# Shaping a Nanobody Against a HigA Family Antidote Protein

The surface this nanobody covers has two parts: an extended loop rich in proline and arginine, and neighboring helices that display aromatic and aliphatic side chains among further arginines. It belongs to an addiction module antidote protein of the HigA family from Roseococcus. All structures and binding effects described here are predicted by computation, not measured.

Target sequence: MEPFLPRRPLRTPGEVLAHLFMAPLGLSGKRLAAELGVPRSRVTDILHGARGITARTAILLGQRFGNSPEFWLRLQMYHDLAVARRAMTPPPMPRPAPRPEIRLAAPPAG

Starting nanobody sequence: EVQLVESGGGLVQAGGSLRLSCVASGIIFDGFLMAWYRQPPGNERDWVATILDDSEYYADSVKGRFTVSRDNAKNTLYLQMNSLEPEDTATYYCWDYLYQIWGQGTLVTVSS

A model of the two together, with the target as the first chain:
């Protein structure tokens, strides 16, 4: 089964897990949870973005998919940083009012 | 101040090739998870290719013709497009997972 990505980009580690790892194998959340030995709700919550990937879960995912636990933690770390940066972006500073320019030269508007 | 700027688009005949670049500025470029999308005129944006760590993924419509790659020393993601078809005509966008931002897009037009 080939990976299938939605029209919008993957934004969470759960979306990466679902579309790039589970979908090519035809692997459901229920089956993955059974294979990892975790409650189904933990996997479902990760897939839906309601729960982050912890170090313990990253170790389990690395064992299941043959990559490092650090791979999964990097996905989580970058997601968390992106969310935090957007929340910490200062509001735009008030821009100085445009200097009145050429009002004297503008055609009469009526 | 983090920006992605695509370039390399233009007009090309069917069967031709183009190489798109997406240059990241205002960041330390990791390139861990980045993607190319395209929006054909009058249509929805579609996925084209993704690079994730050392893995590459492609939409079926471009497999064997397009190659995604990156050069972290130049803060650049590339899309090599070969054997172009009129159906490849679109504005091409890059996207970065680390900062969850889009570039401005670069237009590719493939003529018959």
């Amino acid at each position: 089964m080939e990976p299938f990505l939605p029209r919008r980009p993957l934004r969470t580690p759960g979306e990466v897990l679902a579309h790039l790892f589970m979908a090519p194998l035809g692997l459901s959340g229920k089956r993955l949870a059974a294979e990892l030995g975790v409650p189904r709700s933990r996997v479902t919550d990760i897939l839906h973005g309601a729960r982050g990937i912890t170090a313990r879960t990253a170790i389990l995912l690395g064992q299941r998919f043959g990559n490092s636990p650090e791979f999964w933690l990097r996905l989580q770390m970058y997601h968390d940083l992106a969310v935090a940066r957007r929340a910490m972006t200062p509001p735009p500073m008030p821009r100085p009012a445009p200097r009145p320019e050429i009002r004297l030269a503008a055609p009469p508007a009526g | 101040e983090v920006q992605l700027v695509e370039s390399g688009g233009g007009l090309v005949q069917a069967g031709g090739s183009l190489r798109l670049s997406c240059v990241a500025s205002g960041i330390i470029f990791d390139g861990f998870l980045m993607a190319w999308y395209r929006q054909p005129p009058g249509n929805e944006r579609d996925w084209v290719a993704t690079i994730l760590d050392d893995s590459e993924y492609y939409a079926d419509s471009v497999k064997g013709r397009f190659t995604v790659s990156r050069d972290n020393a130049k803060n650049t993601l590339y899309l090599q497009m070969n054997s172009l078809e009129p159906e490849d005509t679109a504005t091409y966008y890059c996207w970065d997972y680390l900062y969850q931002i889009w570039g401005q897009g670069t237009l590719v037009t493939v003529s018959s």

Residues are numbered sequentially along each chain, not by an antibody scheme. In the starting model, the binder's CDR1 and CDR2 loops meet the helices, its framework lies along the extended loop, and CDR3 reaches both. Each candidate is made from the best design so far, called the template, and compared with it.

## 1. Asparagine at position 100

Asparagine in place of Gln100, in CDR3, comes out behind in the prediction. Glutamine hydrogen-bonds to the backbone of target Arg11 and rests against that residue and Ala82. Asparagine only grazes target Arg11 and Arg86, and the binder shifts, losing other contacts along the target's loop despite new polar interactions elsewhere. The amide, held on a chain one carbon shorter, probably lacks the necessary reach. Gln100 stays.

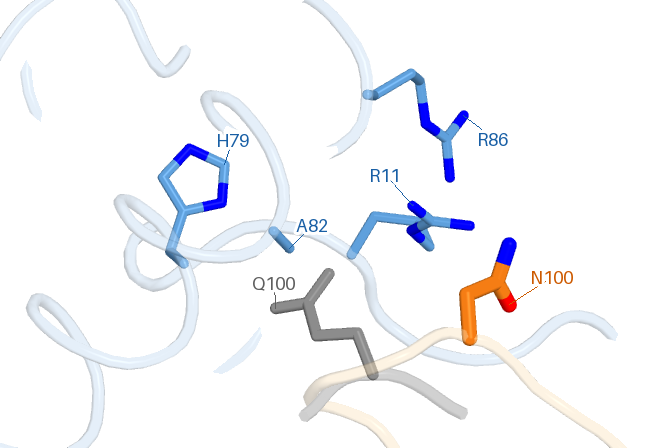
Asparagine (orange) in place of binder Gln100 (gray), with target Arg11, His79, Ala82 and Arg86 in blue. Throughout, dashed lines are the polar contacts of just the one model drawn; the text follows the consensus of the predictions, so the two can differ.

## 2. Threonine at position 33

Threonine in place of Leu33, in CDR1, is predicted to be very harmful. Leucine makes only glancing contact with target Val16 and Leu75, yet with threonine the binder cannot be placed reliably, so there are no new contacts to examine. A smaller, more polar side chain plausibly suits this hydrophobic spot poorly. The template is unchanged.

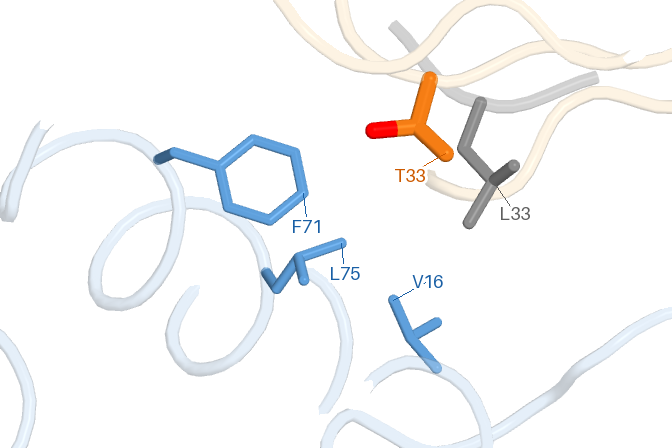
Threonine in place of binder Leu33, with target Val16, Phe71 and Leu75.

## 3. Isoleucine at position 52 and leucine at position 57

With isoleucine in place of Leu52 and leucine in place of Tyr57, both in CDR2, computed binding goes up. Position 52 keeps its contact with target Phe71 but leaves Phe21, while position 57 keeps target Leu20 and adds Pro3. Binder Asp53 gains a salt bridge to target Arg74, although binder Asp60 now lies near the like charge of target Glu2.

The new aliphatic pair may fit this nonpolar surface better, but neither mutation can be credited alone. Both enter the template.

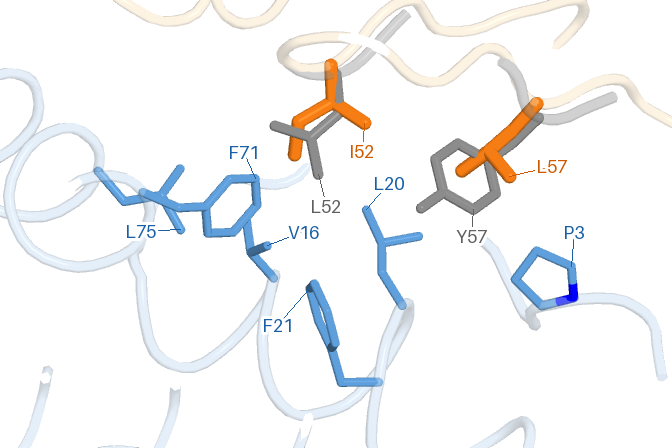
Isoleucine and leucine in place of binder Leu52 and Tyr57, with target Pro3, Leu20, Phe21 and Phe71.

## 4. Tryptophan at position 99

Tryptophan in place of Tyr99, in CDR3, makes the modelled interaction much weaker. Either ring lies against target Arg85, so the visible losses are elsewhere: the salt bridge from binder Asp53 to target Arg74, and the hydrogen bond from binder Tyr97 to the backbone of target Leu75. The bulkier ring may disturb the seating of CDR3. Tyr99 is retained.

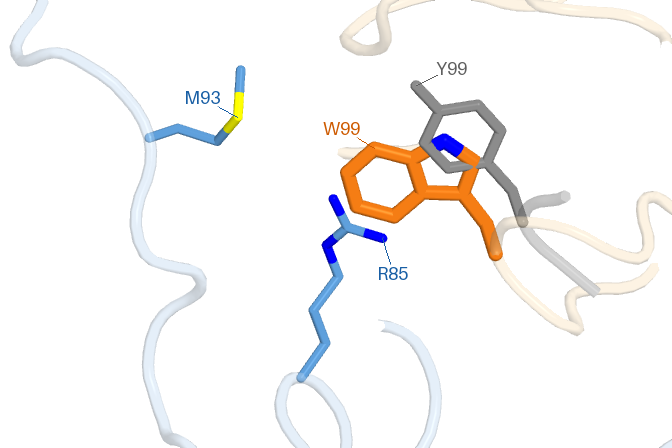
Tryptophan in place of binder Tyr99, with target Arg85 and Met93.

## 5. Alanine at position 30

For alanine in place of Asp30, in CDR1, computed binding goes down sharply. Aspartate forms a salt bridge with target Arg74 and both touches and hydrogen-bonds to target Tyr78. Alanine's methyl group can make neither polar interaction and merely brushes Tyr78. Binder Phe32 also loses contact with that tyrosine, and the binder's Asp53 salt bridge and Tyr97 hydrogen bond disappear. The carboxylate appears to anchor this region, and the template keeps it.

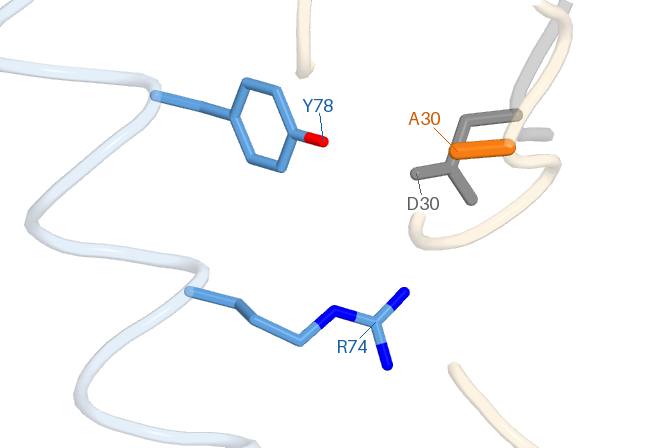
Alanine in place of binder Asp30, with target Arg74 and Tyr78.

## 6. Tryptophan at position 30

Tryptophan in place of Asp30 comes out far behind in the prediction. Despite its size, it finds no stable contact with the target, and the links to target Arg74 and Tyr78 are gone. New hydrogen bonds from CDR3 to target Arg11 and Arg86 do not compensate. Since small and large uncharged replacements both fare badly, charge and hydrogen bonding probably matter more here than bulk. Asp30 remains.

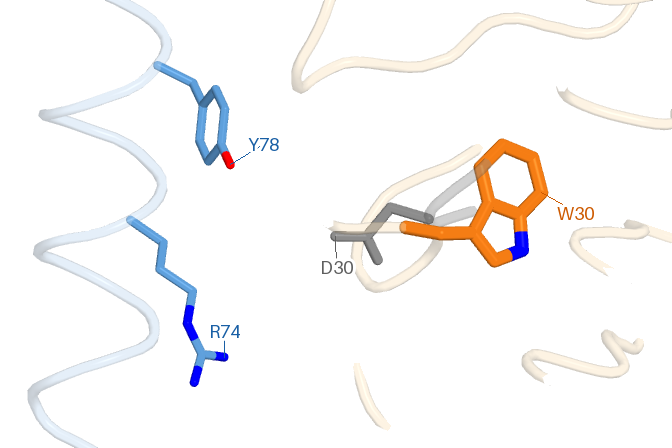
Tryptophan in place of binder Asp30, with target Arg74 and Tyr78.

## 7. Isoleucine at position 99

Isoleucine in place of Tyr99 is predicted to be strongly harmful. Tyrosine lies against target Arg85, whereas isoleucine has no lasting partner. Binder Tyr97 also trades its hydrogen bond to the backbone of target Leu75 for one to that of Arg11. A flat ring is a natural partner for arginine, but candidate 4 suggests that the ring's size or shape matters too. The mutation is dropped.

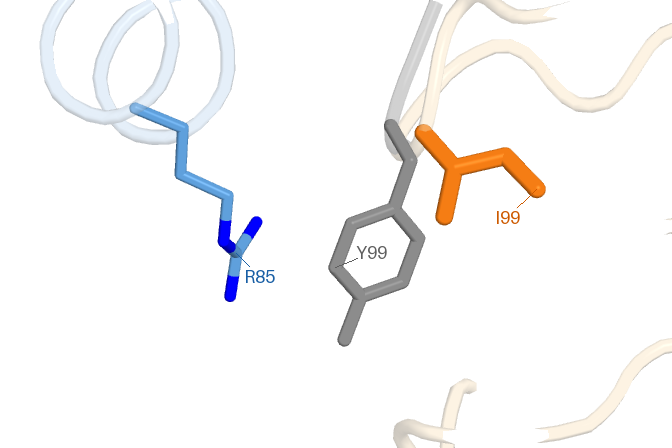
Isoleucine in place of binder Tyr99, with target Arg85.

## 8. Tyrosine at position 32

With tyrosine in place of Phe32, in CDR1, the modelled interaction gets far weaker. Phenylalanine nestles among target Phe71, Arg74, Leu75 and Tyr78, while tyrosine retains only Phe71 and Arg74. Losses elsewhere include the binder's Asp30 salt bridge and Tyr97 hydrogen bond. The added hydroxyl probably finds neither room nor a polar partner, and displaces the ring. The template keeps Phe32.

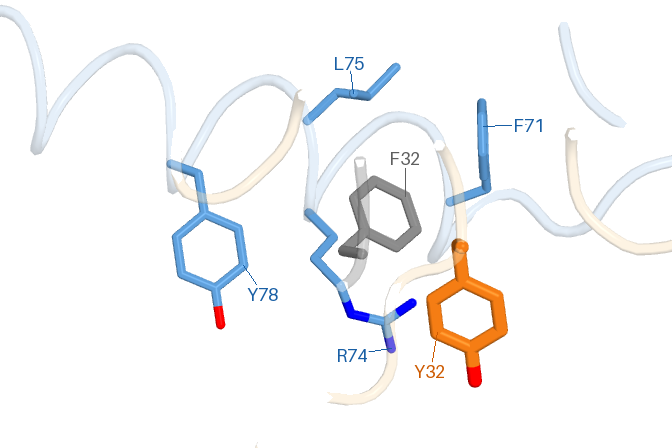
Tyrosine in place of binder Phe32, with target Phe71, Arg74, Leu75 and Tyr78.

## 9. Lysine at position 98

Lysine in place of Leu98, in CDR3, is predicted to be helpful. Both side chains lean on target Tyr78, and the only other change is the loss of the salt bridge from binder Asp53 to target Arg74. Lysine can pair favorably with an aromatic ring, but these contacts do not explain the gain. Lys98 joins the template.

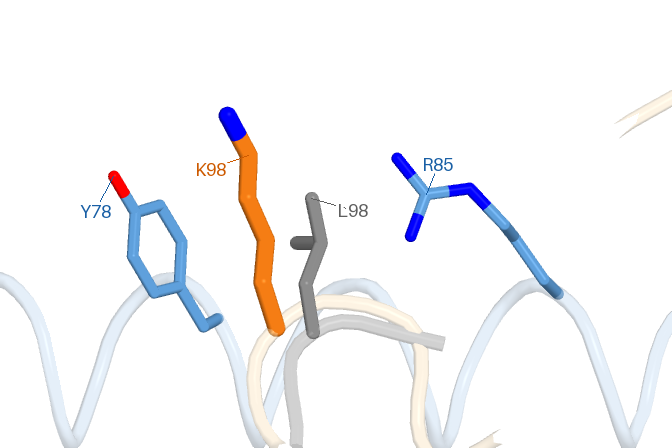
Lysine in place of binder Leu98, with target Tyr78 and Arg85.

## 10. Asparagine at position 100, alongside Lys98

When the updated template receives asparagine in place of Gln100, computed binding goes down. This time asparagine touches and hydrogen-bonds to target Arg11, but it lacks glutamine's bond to that residue's backbone and its contact with target Ala82. Binder Trp95 also parts from Arg11. As in candidate 1, the longer amide seems better placed to reach the backbone, and Gln100 stays.

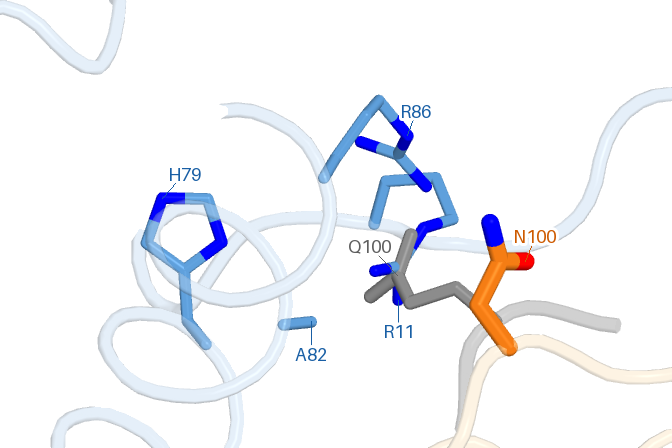
Asparagine in place of binder Gln100, with target Arg11, His79, Ala82 and Arg86.

## 11. Phenylalanine at position 57 and leucine at position 98

The candidate with phenylalanine in place of Leu57 and leucine in place of Lys98 comes out far behind in the prediction. Phe57 keeps target Leu20 but loses Pro3, Leu98 still meets target Tyr78, and the binder settles in a different position. Restoring Leu98 undoes the gain of candidate 9. The size of the loss suggests that Phe57 adds a cost, although it is not tested alone on this template. Neither mutation is kept.

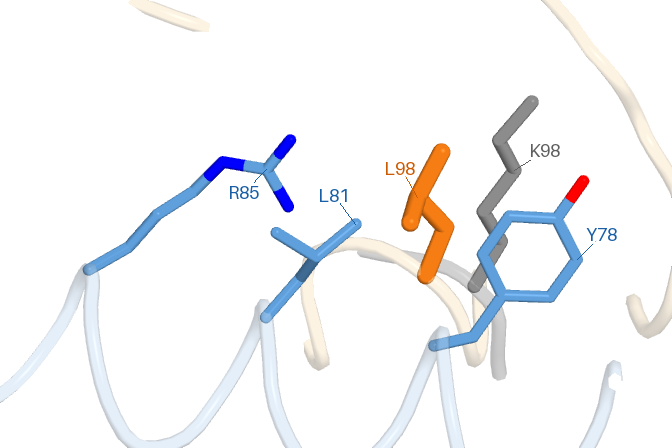
Leucine in place of binder Lys98, with target Tyr78, Leu81 and Arg85.

## 12. Valine at position 98

Valine in place of Lys98 leaves computed binding about level. Valine preserves the contact with target Tyr78, while binder Tyr97 loses touch with target Leu10. A positive charge therefore seems unnecessary at position 98, and the contacts leave open why leucine does less well. With no gain, the template retains lysine.

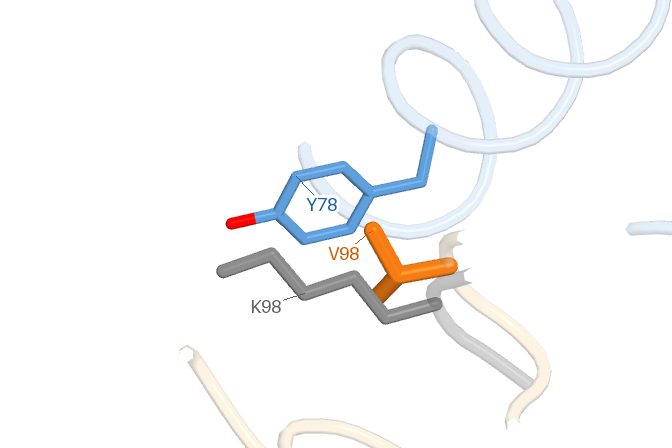
Valine in place of binder Lys98, with target Tyr78.

## 13. Valine at position 59

Valine in place of Ala59, in CDR2, is predicted to be harmless but brings no benefit. Alanine only skims target Glu2, and valine makes no persistent contact. The position seems too peripheral for this modest change to matter. Ala59 stays.

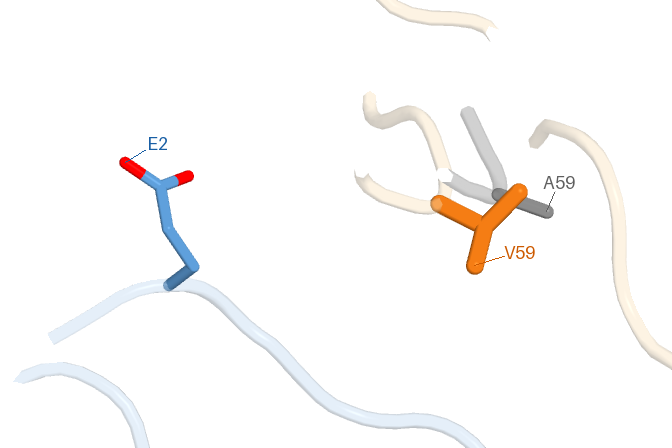
Valine in place of binder Ala59, with target Glu2.

## 14. Asparagine at position 59 and valine at position 95

Together, asparagine in place of Ala59 and valine in place of Trp95, in CDR3, greatly weaken the modelled interaction. Asn59 gives up alanine's faint contact with target Glu2. Tryptophan spans target Pro9 and Arg11, whereas valine reaches only Pro9. In the framework, binder Asp46 loses its salt bridge to target Arg7, while binder Tyr37 gains a hydrogen bond to the backbone of target Arg8. Removing the large ring is a plausible cause, but this candidate cannot separate the mutations. Both are discarded.

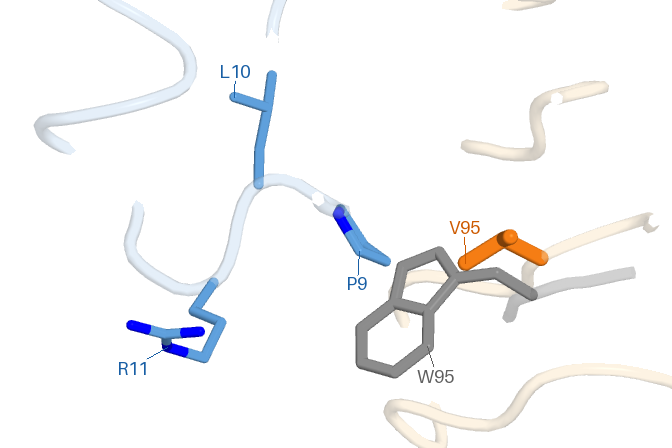
Valine in place of binder Trp95, with target Pro9, Leu10 and Arg11.

## 15. Methionine at position 95

Methionine in place of Trp95 sends computed binding steeply down. It keeps target Pro9 but loses Arg11, and the binder moves. Binder Ile52 and Tyr97 pick up contacts, while binder Asp53 and Gln100 no longer lie against target Phe71 and Arg11, respectively. This single mutation suggests that a flexible hydrophobic chain cannot stand in for the broad, rigid indole. Trp95 is retained.

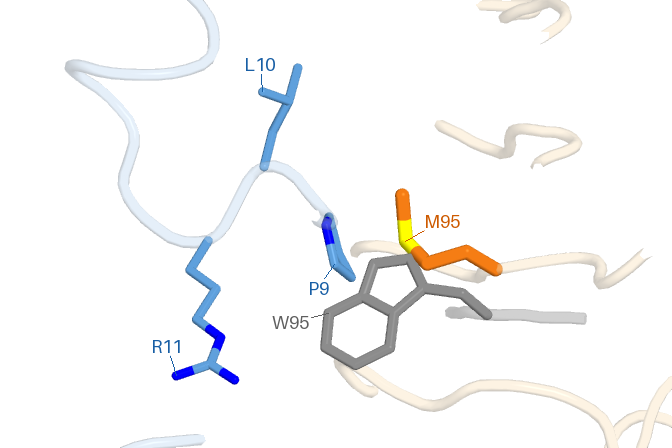
Methionine in place of binder Trp95, with target Pro9, Leu10 and Arg11.

## 16. Phenylalanine at position 33

With phenylalanine in place of Leu33, the modelled interaction gets stronger. The ring sits firmly against target Val16 and Leu75, which leucine scarcely reaches. It probably fills spare hydrophobic space, a reading that also fits the poor result with threonine. Binder Trp95 loses its contact with target Arg11, so that contact alone is unlikely to explain tryptophan's value. Phe33 enters the template.

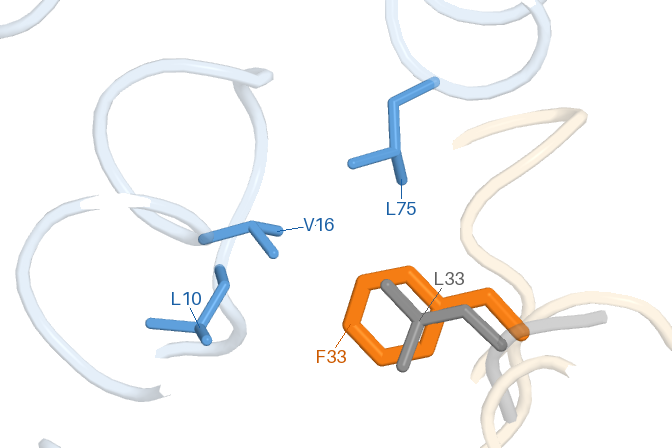
Phenylalanine in place of binder Leu33, with target Leu10, Val16 and Leu75.

## The resulting design

Candidate 16 is the best design overall, differing from the start by Phe33, Ile52, Leu57 and Lys98. It comes out far ahead of the starting nanobody in the prediction, and its interface is modelled with confidence.

Final nanobody sequence: EVQLVESGGGLVQAGGSLRLSCVASGIIFDGFFMAWYRQPPGNERDWVATIIDDSELYADSVKGRFTVSRDNAKNTLYLQMNSLEPEDTATYYCWDYKYQIWGQGTLVTVSS

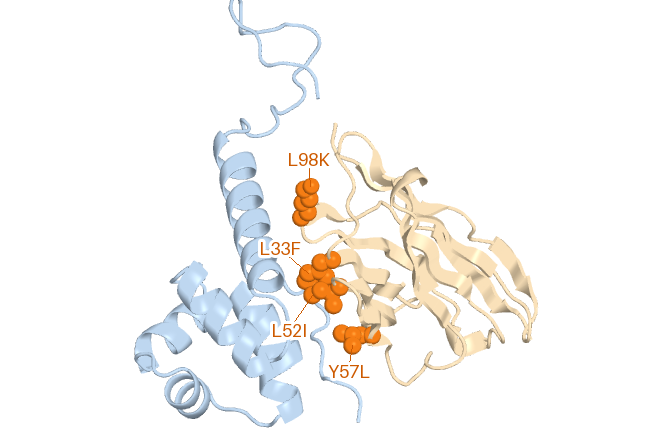
The final complex, with the target in pale blue, the binder in pale orange and the side chains that differ from the start as orange spheres.

## What this target wants from a binder

On the helices, the predictions favor close nonpolar contact beside a charged anchor. Binder Phe32 sits among target Phe71, Arg74, Leu75 and Tyr78, binder Phe33 reaches target Val16 and Leu75, and binder Asp30 offers a carboxylate to target Arg74 and Tyr78. In CDR2, the aliphatic Ile52 and Leu57 are favored as a pair, covering target Leu20 and Phe71.

In CDR3, the predictions favor tryptophan at 95 against target Pro9, tyrosine at 99 against target Arg85, and glutamine at 100 to reach the backbone of target Arg11. Binder Tyr97 bridges loop and helix, and framework Glu44 and Asp46 pair with target Arg7, though none of these is tested by mutation. There is some freedom at binder position 98, where valine matches lysine, and at 59, where valine matches alanine.

The predictions argue against removing the charge at binder position 30, adding a hydroxyl at 32, placing a small polar residue at 33, exchanging the ring at 95 or 99 for a nonaromatic chain, or shortening the amide at 100. They also disfavor leucine at 98 and tryptophan at 99. Added bulk is favored where a nonpolar side chain falls just short of a nonpolar surface, as at position 33.